# Shaping a minibinder against a RidA family protein

The target is a RidA family protein: MKFVQTEKAPSAIGPYSQAAVVNGMVYTSGQIALTPQGSDELLREDVGVQAVRVLENLKAVLEEAGSSMENVVKTTIFLADMDSFGTVNEVYEKAFGDHKPARSTVAVKTLPKNALVEIDAVALLNDYSY

The starting minibinder is: SAAELRAKEDELLNAEGWYGSIARFLETIQEAIAFLDAMGDPNYTPEDREGLKQLERQMEETAAGYEAQMAVVRAQVAELSS

Backbone model:
């Protein structure tokens, strides 16, 4: 069991970690467009800019855990507004390239700090073998 | 005042947002525990389970804090709105 923390992604807002690693799996908390230093200035930008930061944060957490974007098996995307789906999807596809994890996308009433997008992931460790 | 009401409404929305994010992560960890308990995988140790249960407790405590904050702020919003 490993709790993941990296300075390349925003710190968790509570007494819990950015991700947990157990039994060859990585479970991340939801990422919003905070900078690694914790600044919320990007949260005033459009959803595409926010999605880029979110996926950069997610990538940093996964790599610190010993995983990668290519080993993600499922993502969940939470949107403040479903009208943002197309813009977020363009950024998402660039971030994952040819890799296509299972995905759910839902609208929610409120995201932290009035963010427009939040993404979490479940992944395998890079060297995981069954 | 109108400024006080807006500040409390923003505080409420932010607390609701973090509560939602924590609740989603908590559910993910609870589902992972239930799945791993059912599998019987020898690589899933009692120490691993206790680590996940500790994480679960930390998230439950954090969620309870936001829930209490929301209750207080909702009352303040109601008072300022009357």
């Amino acid at each position: 069991m490993k709790f993941v923390q990296t300075e390349k992604a925003p710190s968790a807002i509570g007494p819990y970690s950015q991700a947990a690693v157990v039994n060859g799996m990585v479970y991340t908390s939801g990422q919003i467009a905070l900078t690694p230093q914790g600044s919320d200035e990007l949260l005033r930008e459009d959803v595409g800019v926010q999605a880029v930061r979110v996926l950069e944060n997610l990538k940093a957490v996964l790599e610190e855990a010993g995983s990668s974007m290519e080993n993600v098996v499922k993502t969940t995307i939470f949107l403040a507004d479903m009208d943002s789906f197309g813009t977020v999807n363009e950024v998402y596809e660039k971030a994952f390239g040819d890799h296509k994890p299972a995905r759910s996308t839902v609208a929610v009433k409120t995201l932290p700090k009035n963010a427009l997008v939040e993404i979490d992931a479940v992944a395998l460790l890079n060297d995981y073998s069954y | 005042s109108a400024a006080e009401l807006r500040a409390k409404e923003d505080e409420l929305l932010n607390a609701e947002g973090w509560y939602g994010s924590i609740a989603r992560f908590l559910e993910t960890i609870q589902e992972a525990i239930a799945f791993l308990d059912a599998m019987g995988d020898p690589n899933y140790t009692p120490e691993d389970r206790e680590g996940l249960k500790q994480l679960e407790r930390q998230m439950e405590e954090t969620a309870a804090g936001y829930e209490a904050q929301m209750a207080v702020v909702r009352a303040q919003v109601a008072e300022l709105s009357s």

Nothing here is measured in a lab; structures and outcomes alike are computer predictions.

## 1. p.Gly20Glu/p.Tyr66Phe

Gly20, in the binder's first helix, has no steady partner on the target, while Tyr66, in the second, grazes target Ile13. Does the pair raise, lower or preserve predicted binding?

It preserves it, so the starting design remains the incumbent, the best so far. Glu20 finds no partner either. Phe66 and binder Ile22 now rest against target Ile13, but this hydrophobic contact brings no net gain here.

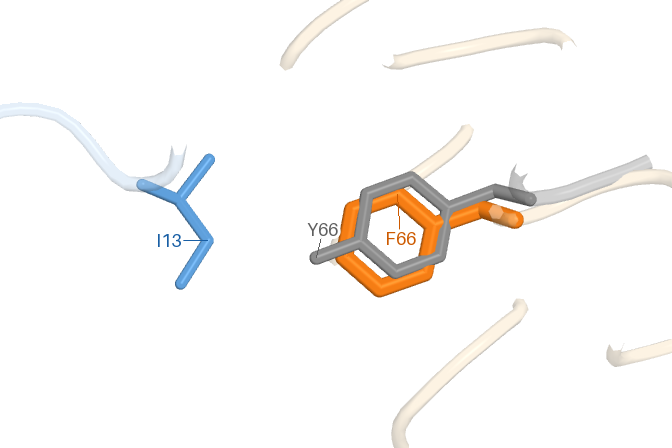
Binder p.Tyr66Phe beside target Ile13, with the old side chain gray, the new one orange and target residues blue. In every panel, a dashed line is a polar contact in that particular model; the text counts only contacts that most of the models share.

## 2. p.Thr28Lys

Binder Thr28, in the first helix, lies against target Tyr27. Does lysine reduce the predicted affinity?

No, affinity seems steady, and the incumbent stays. Lysine keeps the Tyr27 contact, reaches target Val122 and forms a salt bridge with target Asp120. The contacts leave the lack of improvement unexplained.

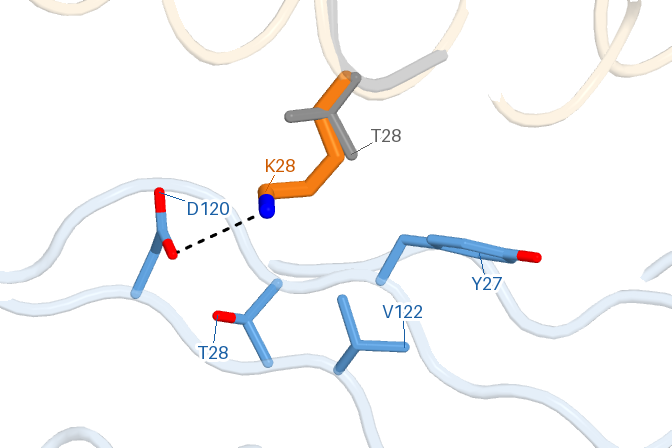
Binder p.Thr28Lys with target Tyr27, Thr28, Asp120 and Val122.

## 3. p.Ser21His

Ser21, in the binder's first helix, touches target Pro112 and hydrogen-bonds to target Glu118. Following p.Ser21His, how does the binder compare with the incumbent?

It is predicted to bind better and becomes the incumbent. Histidine keeps both partners, adds a hydrogen bond to target Tyr16 and meets target Gly30, while binder Tyr66 settles against target Ile13. The ring probably fills space that serine leaves open, while still offering polar atoms.

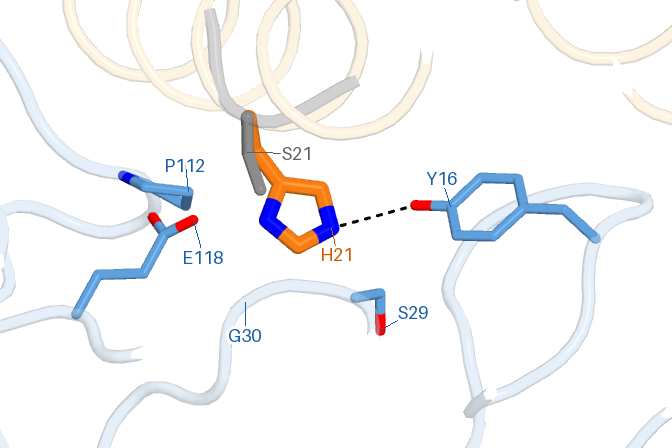
Binder p.Ser21His among target Tyr16, Ser29, Gly30, Pro112 and Glu118.

## 4. p.Leu55Phe

Leu55, in the binder's second helix, contacts target Phe3 and Tyr16. Where does the phenylalanine variant land relative to the incumbent?

On par in the prediction, so leucine stays. The ring keeps both aromatic neighbours and also reaches target Ser17. Apparently either hydrophobic side chain covers this patch adequately.

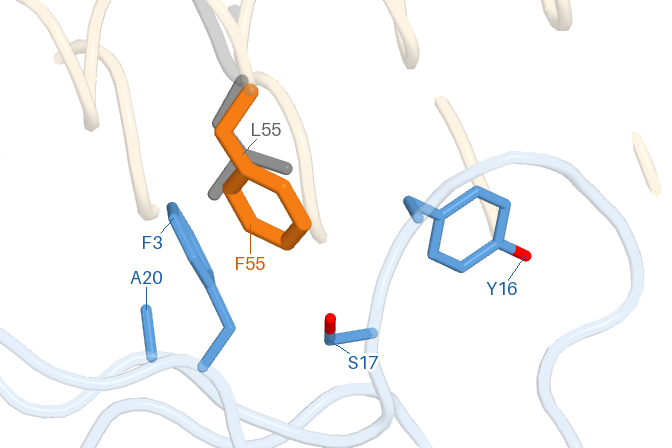
Binder p.Leu55Phe near target Phe3, Tyr16, Ser17 and Ala20.

## 5. p.Glu16Lys

Glu16, in the binder's first helix, only brushes target Thr110. Would the binder be expected to bind better or worse with this charge reversed?

Neither; it should be similar, and glutamate stays. Lysine makes the same glancing contact, which suggests that the charge matters little in this design.

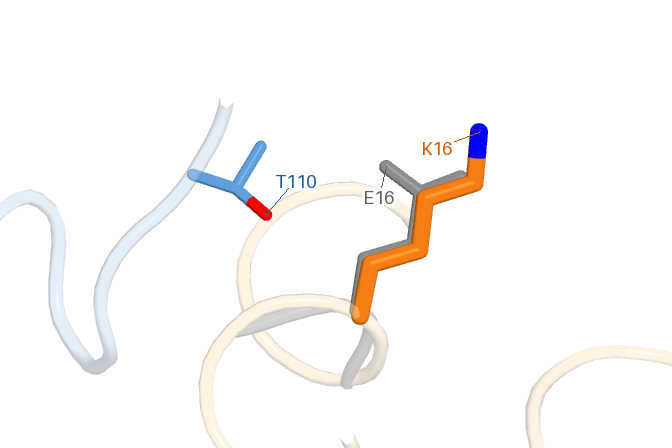
Binder p.Glu16Lys beside target Thr110.

## 6. p.Phe25Thr

Phe25, in the binder's first helix, sits against target Tyr16, Thr28 and Ser29. Does threonine raise, lower or preserve predicted binding?

It lowers it sharply and is dropped. The binder can no longer be placed reliably, so there are no new contacts to interpret. A short side chain probably leaves much of the ring's space empty, and threonine's branching also suits helices poorly.

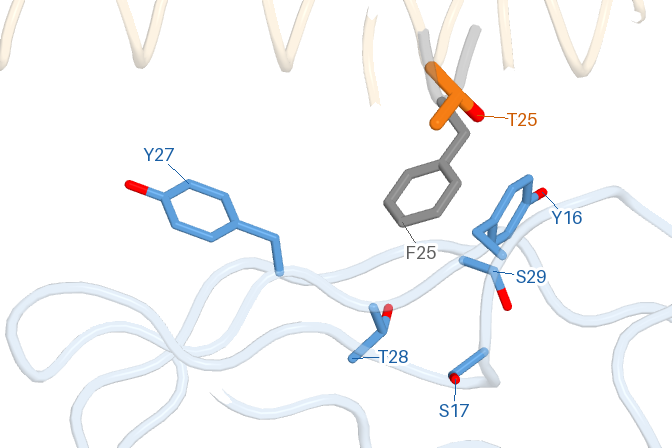
Binder p.Phe25Thr with target Tyr16, Ser17, Tyr27, Thr28 and Ser29.

## 7. p.Phe25Gln

Glutamine is a longer polar replacement for the same ring, which lies against target Tyr16, Thr28 and Ser29. Does it reduce the predicted affinity?

Yes, affinity seems to fall steeply, and Phe25 stays. Again the complex has no dependable arrangement. Since glutamine is comfortable in helices, the likelier explanation for both losses is the missing broad, nonpolar face.

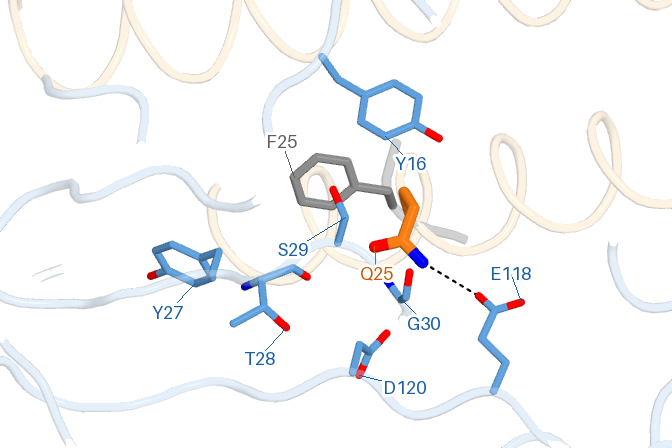
Binder p.Phe25Gln with target Tyr16, Tyr27, Thr28, Ser29, Gly30, Glu118 and Asp120.

## 8. p.Met59Leu

Met59, in the binder's second helix, leans on target Tyr16. With leucine there, how does the binder compare with the incumbent?

It is predicted to bind better, and Leu59 is carried forward. The partner is still Tyr16, so the contacts alone do not explain the gain. Leucine is compact and less flexible than methionine, and may fit the ring more snugly.

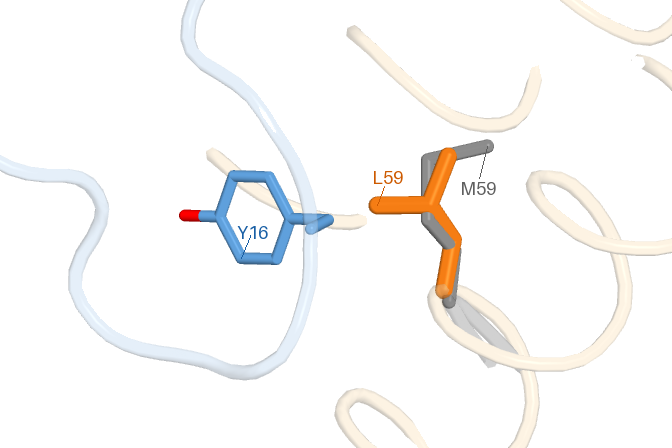
Binder p.Met59Leu beside target Tyr16.

## 9. p.Thr28Lys

The substitution from step 2 returns, now alongside binder His21 and Leu59. Binder Thr28 still rests on target Tyr27. Where does this variant land relative to the incumbent?

Above it in the prediction, and Lys28 is kept. Lysine again touches Tyr27 and pairs with target Asp120, but now also hydrogen-bonds to the backbone of target Thr28 and Ala121. Binder Asp41 loses its hydrogen bond to target Asn23. The intervening substitutions may let the lysine's amino group seat more fully, so a substitution's value can depend on its background.

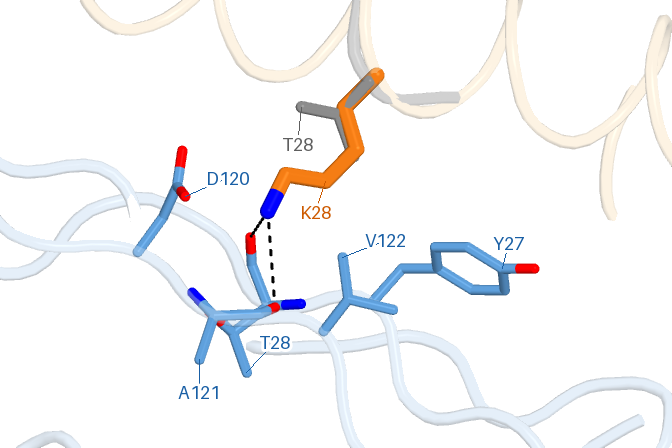
Binder p.Thr28Lys with target Tyr27, Thr28, Asp120, Ala121 and Val122.

## 10. p.Gly17Gln/p.Leu59Trp

The backbone of Gly17, in the binder's first helix, hydrogen-bonds to target Thr110, and binder Leu59 contacts target Tyr16. Would the binder be expected to bind better or worse after both substitutions?

Much worse, with no trustworthy placement on the target, so neither is kept. Glutamine may obstruct the close approach that glycine allows, or tryptophan may be too bulky beside Tyr16. This step cannot separate the two.

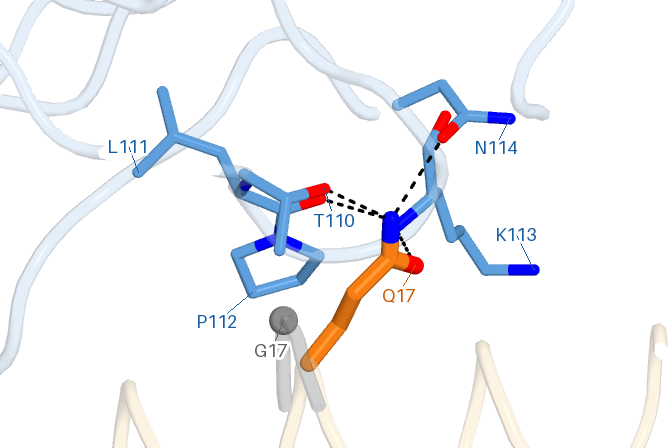
Binder p.Gly17Gln near target Thr110, Leu111, Pro112, Lys113 and Asn114.

## 11. p.Asn43Glu

Asn43, in the loop between the binder's helices, skims target Asn23. Does glutamate raise, lower or preserve predicted binding?

It preserves it, and the incumbent stands. Glutamate is just as loosely engaged with Asn23, so this position probably contributes little.

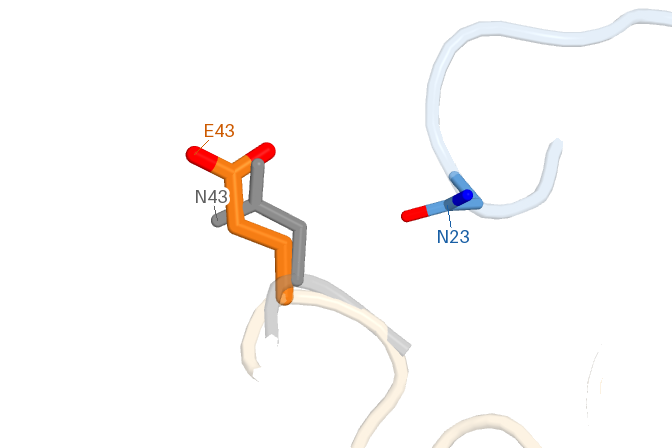
Binder p.Asn43Glu beside target Asn23.

## 12. p.Glu16Ala/p.Leu59Phe

In the current incumbent, binder Glu16 forms a salt bridge with target Lys109, while binder Leu59 meets target Tyr16. Do these substitutions reduce the predicted affinity?

Yes, affinity seems to drop greatly, and both are discarded. No reliable complex emerges. Alanine cannot form the salt bridge, although position 16 tolerated lysine in an earlier background. An aromatic ring at 59 is common to this step and step 10, which suggests crowding there, but neither tests it alone.

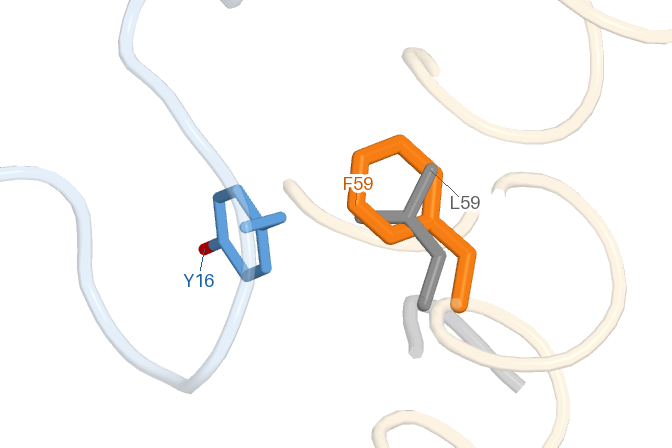
Binder p.Leu59Phe beside target Tyr16.

## 13. p.His21Phe/p.Tyr44Met

Binder His21 now hydrogen-bonds to target Tyr16, Ser29 and Glu118 and lies against Gly30 and Pro112. Tyr44, in the binder's loop, touches target Val22. Following both substitutions, how does the binder compare with the incumbent?

It is predicted to bind worse, and the incumbent stays. Met44 still meets Val22, and Phe21 fits against Gly30, Pro112 and Glu118, but without hydrogen bonds. Elsewhere, binder Ile22 and Tyr66 reach target Ile13, and binder Asp41 regains target Asn23. Losing histidine's polar contacts is the likelier cause, though Met44 may contribute.

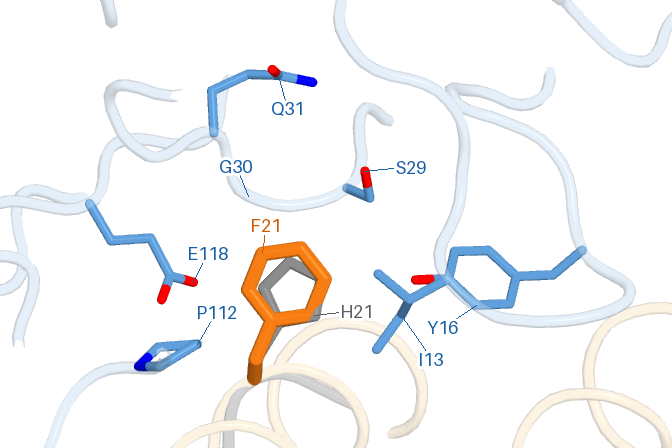
Binder p.His21Phe among target Ile13, Tyr16, Ser29, Gly30, Gln31, Pro112 and Glu118.

## 14. p.Trp18Met

Trp18, in the binder's first helix, spans target Ile13, Ile32, Pro112 and Lys113. Where does the methionine variant land relative to the incumbent?

Below it in the prediction, so tryptophan stays. Methionine holds Ile13 and Pro112 but misses Ile32 and Lys113. Binder Thr62 gains target Pro15, while binder Leu55 loses target Tyr16. A slender chain probably cannot cover this wide, largely nonpolar patch as the indole ring does.

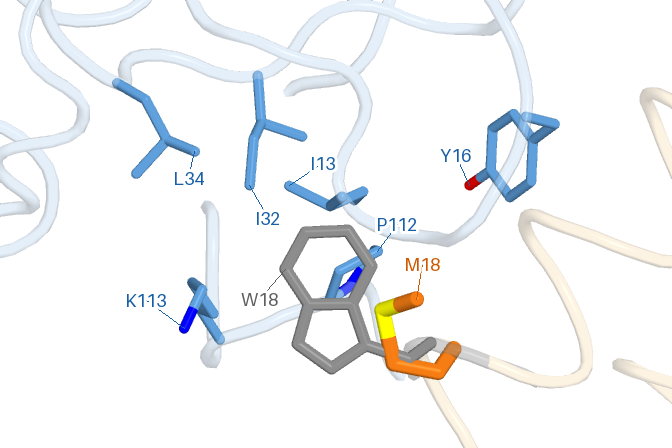
Binder p.Trp18Met with target Ile13, Tyr16, Ile32, Leu34, Pro112 and Lys113.

## 15. p.Ala63Leu

Ala63, in the binder's second helix, makes no lasting contact with the target. Would the binder be expected to bind better or worse with leucine?

Neither; it should be similar, and alanine stays. Leucine does not engage the target either, so its bulk presumably has nothing to offer the interface. Binder Asp48, Leu55 and Gln58 lose packing against target Met1, Tyr16 and Pro15, respectively, at no evident cost.

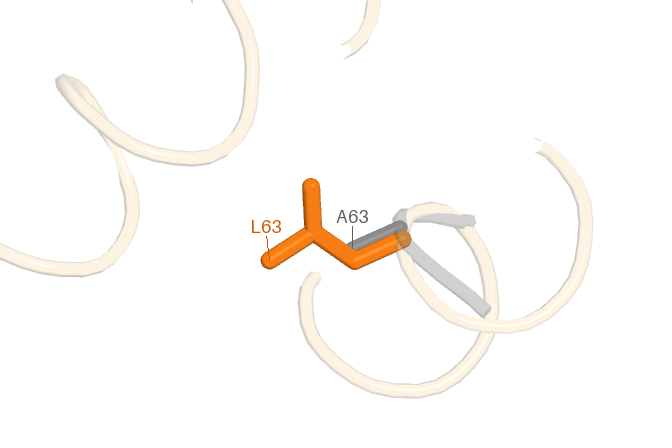
Binder p.Ala63Leu, with no target residue close enough to be drawn.

## 16. p.Gly51Phe

Gly51, in the binder's second helix, just reaches target Met1 and Phe3. Does phenylalanine raise, lower or preserve predicted binding?

It lowers it, and glycine stays. The ring contacts target Met1, Lys2, Phe3, Ala20 and Val22. However, binder Lys28 loses its hydrogen bonds to the target backbone, and binder Leu36 leaves target Val22. The ring may act as a wedge, gaining local contact while shifting the first helix.

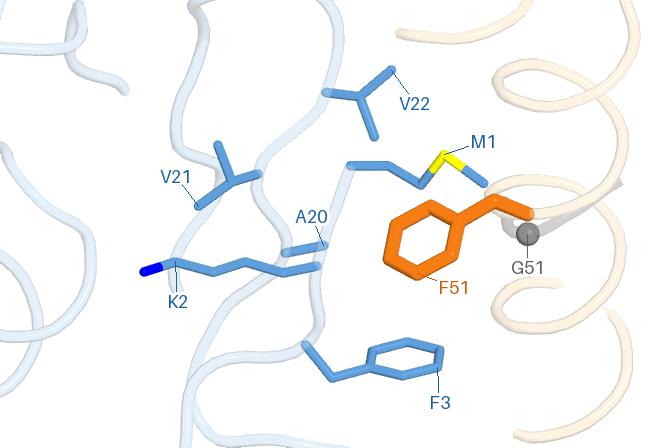
Binder p.Gly51Phe with target Met1, Lys2, Phe3, Ala20, Val21 and Val22.

## 17. p.Ile33Arg/p.Tyr66Phe

Ile33, in the binder's first helix, has no steady target partner, and binder Tyr66 only grazes target Ile13. Does this pair reduce the predicted affinity?

No, affinity seems to increase, and both are carried forward. Phe66 and binder Ile22 close against target Ile13, while binder Lys28 packs less against target Asp120 but keeps the salt bridge. Arg33 stays clear of the target. Removing tyrosine's hydroxyl may suit the nonpolar Ile13, but the same contacts brought no gain in step 1, so Arg33 or the changed background may matter too.

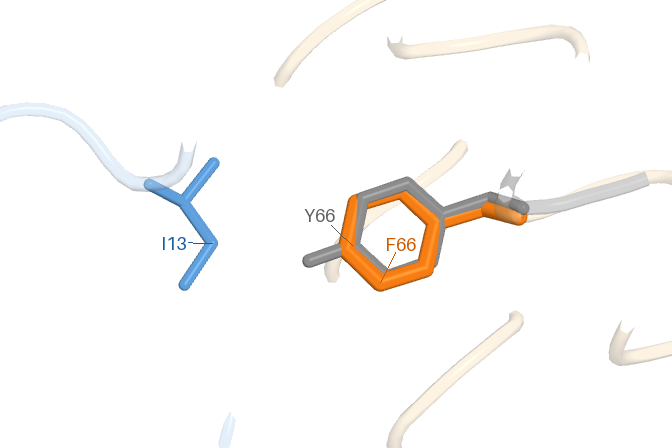
Binder p.Tyr66Phe beside target Ile13.

## 18. p.Leu52Phe

Leu52, in the binder's second helix, rests on target Met1 and Val22. With phenylalanine there, how does the binder compare with the incumbent?

It is predicted to bind comparably, and leucine stays. The ring has the same partners. Binder Gln54 gains target Phe3, while binder Tyr44 and Asp48 lose packing against Val22 and Met1, respectively. The extra bulk seems merely to redistribute contact.

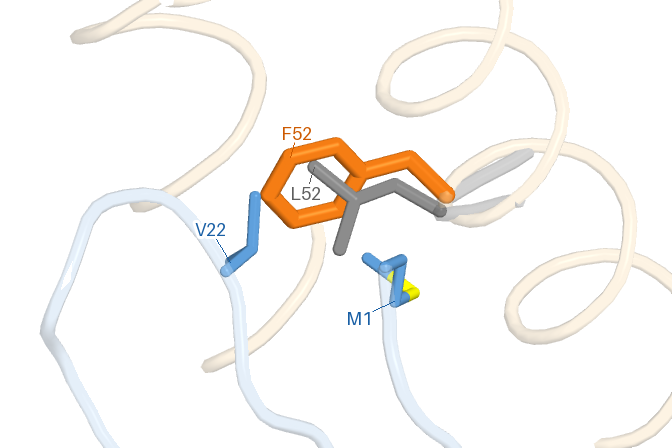
Binder p.Leu52Phe with target Met1 and Val22.

## 19. p.Lys28Thr/p.Phe66Asp

Binder Lys28 lies along target Tyr27 and Val122, pairs with Asp120 and hydrogen-bonds to the backbone of target Thr28 and Ala121. Binder Phe66 covers target Ile13. Where does the doubly substituted variant land relative to the incumbent?

Far below it in the prediction, and neither substitution is kept. Threonine retains only Tyr27, and both Asp66 and binder Ile22 are out of contact with Ile13. Binder Glu16 loses its salt bridge to target Lys109, and binder His21 trades target Ser29 for Tyr16. Giving up a polar anchor and putting a charge near a nonpolar patch probably both hurt, in unknown proportions.

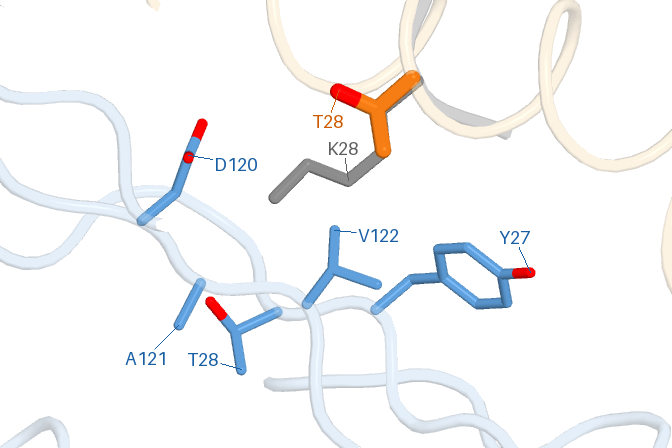
Binder p.Lys28Thr with target Tyr27, Thr28, Asp120, Ala121 and Val122.

## What this target asks of a binder

The best design carries p.Ser21His/p.Thr28Lys/p.Ile33Arg/p.Met59Leu/p.Tyr66Phe. It is predicted to bind far better than the start, with a confidently modelled interface.

Its sequence is: SAAELRAKEDELLNAEGWYGHIARFLEKIQEARAFLDAMGDPNYTPEDREGLKQLERQLEETAAGFEAQMAVVRAQVAELSS

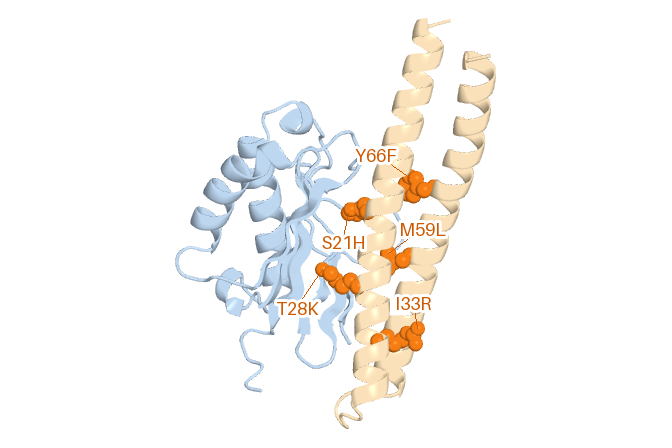
The final complex, with the target pale blue, the binder pale orange and the side chains that differ from the start as orange spheres.

The predictions favor a first helix with large nonpolar rings: Trp18 across target Ile13, Ile32, Pro112 and Lys113, and Phe25 against target Tyr16, Thr28 and Ser29. Beside these they favor polar side chains that both fill space and make hydrogen bonds: His21 at target Ser29 and Glu118 and, in the improved background, Lys28 at target Asp120 and the nearby backbone. Binder Arg24 also pairs with target Glu118, though no step tests it.

On the second helix, they favor a compact Leu59 against target Tyr16 and glycine at 51. Phe66 beside target Ile13 is favored in company with Arg33. Extra bulk at binder positions 52, 55 and 63, or a charge at 43, makes little difference.

They disfavor a polar residue at binder position 25, methionine at 18 and a ring at 51. With less certainty, because these come in pairs, they also disfavor aromatics at 59, glutamine at 17, aspartate at 66 and the loss of hydrogen bonding at 21. Throughout, added contact is no guarantee of better predicted binding, especially when it disturbs the anchors already in place.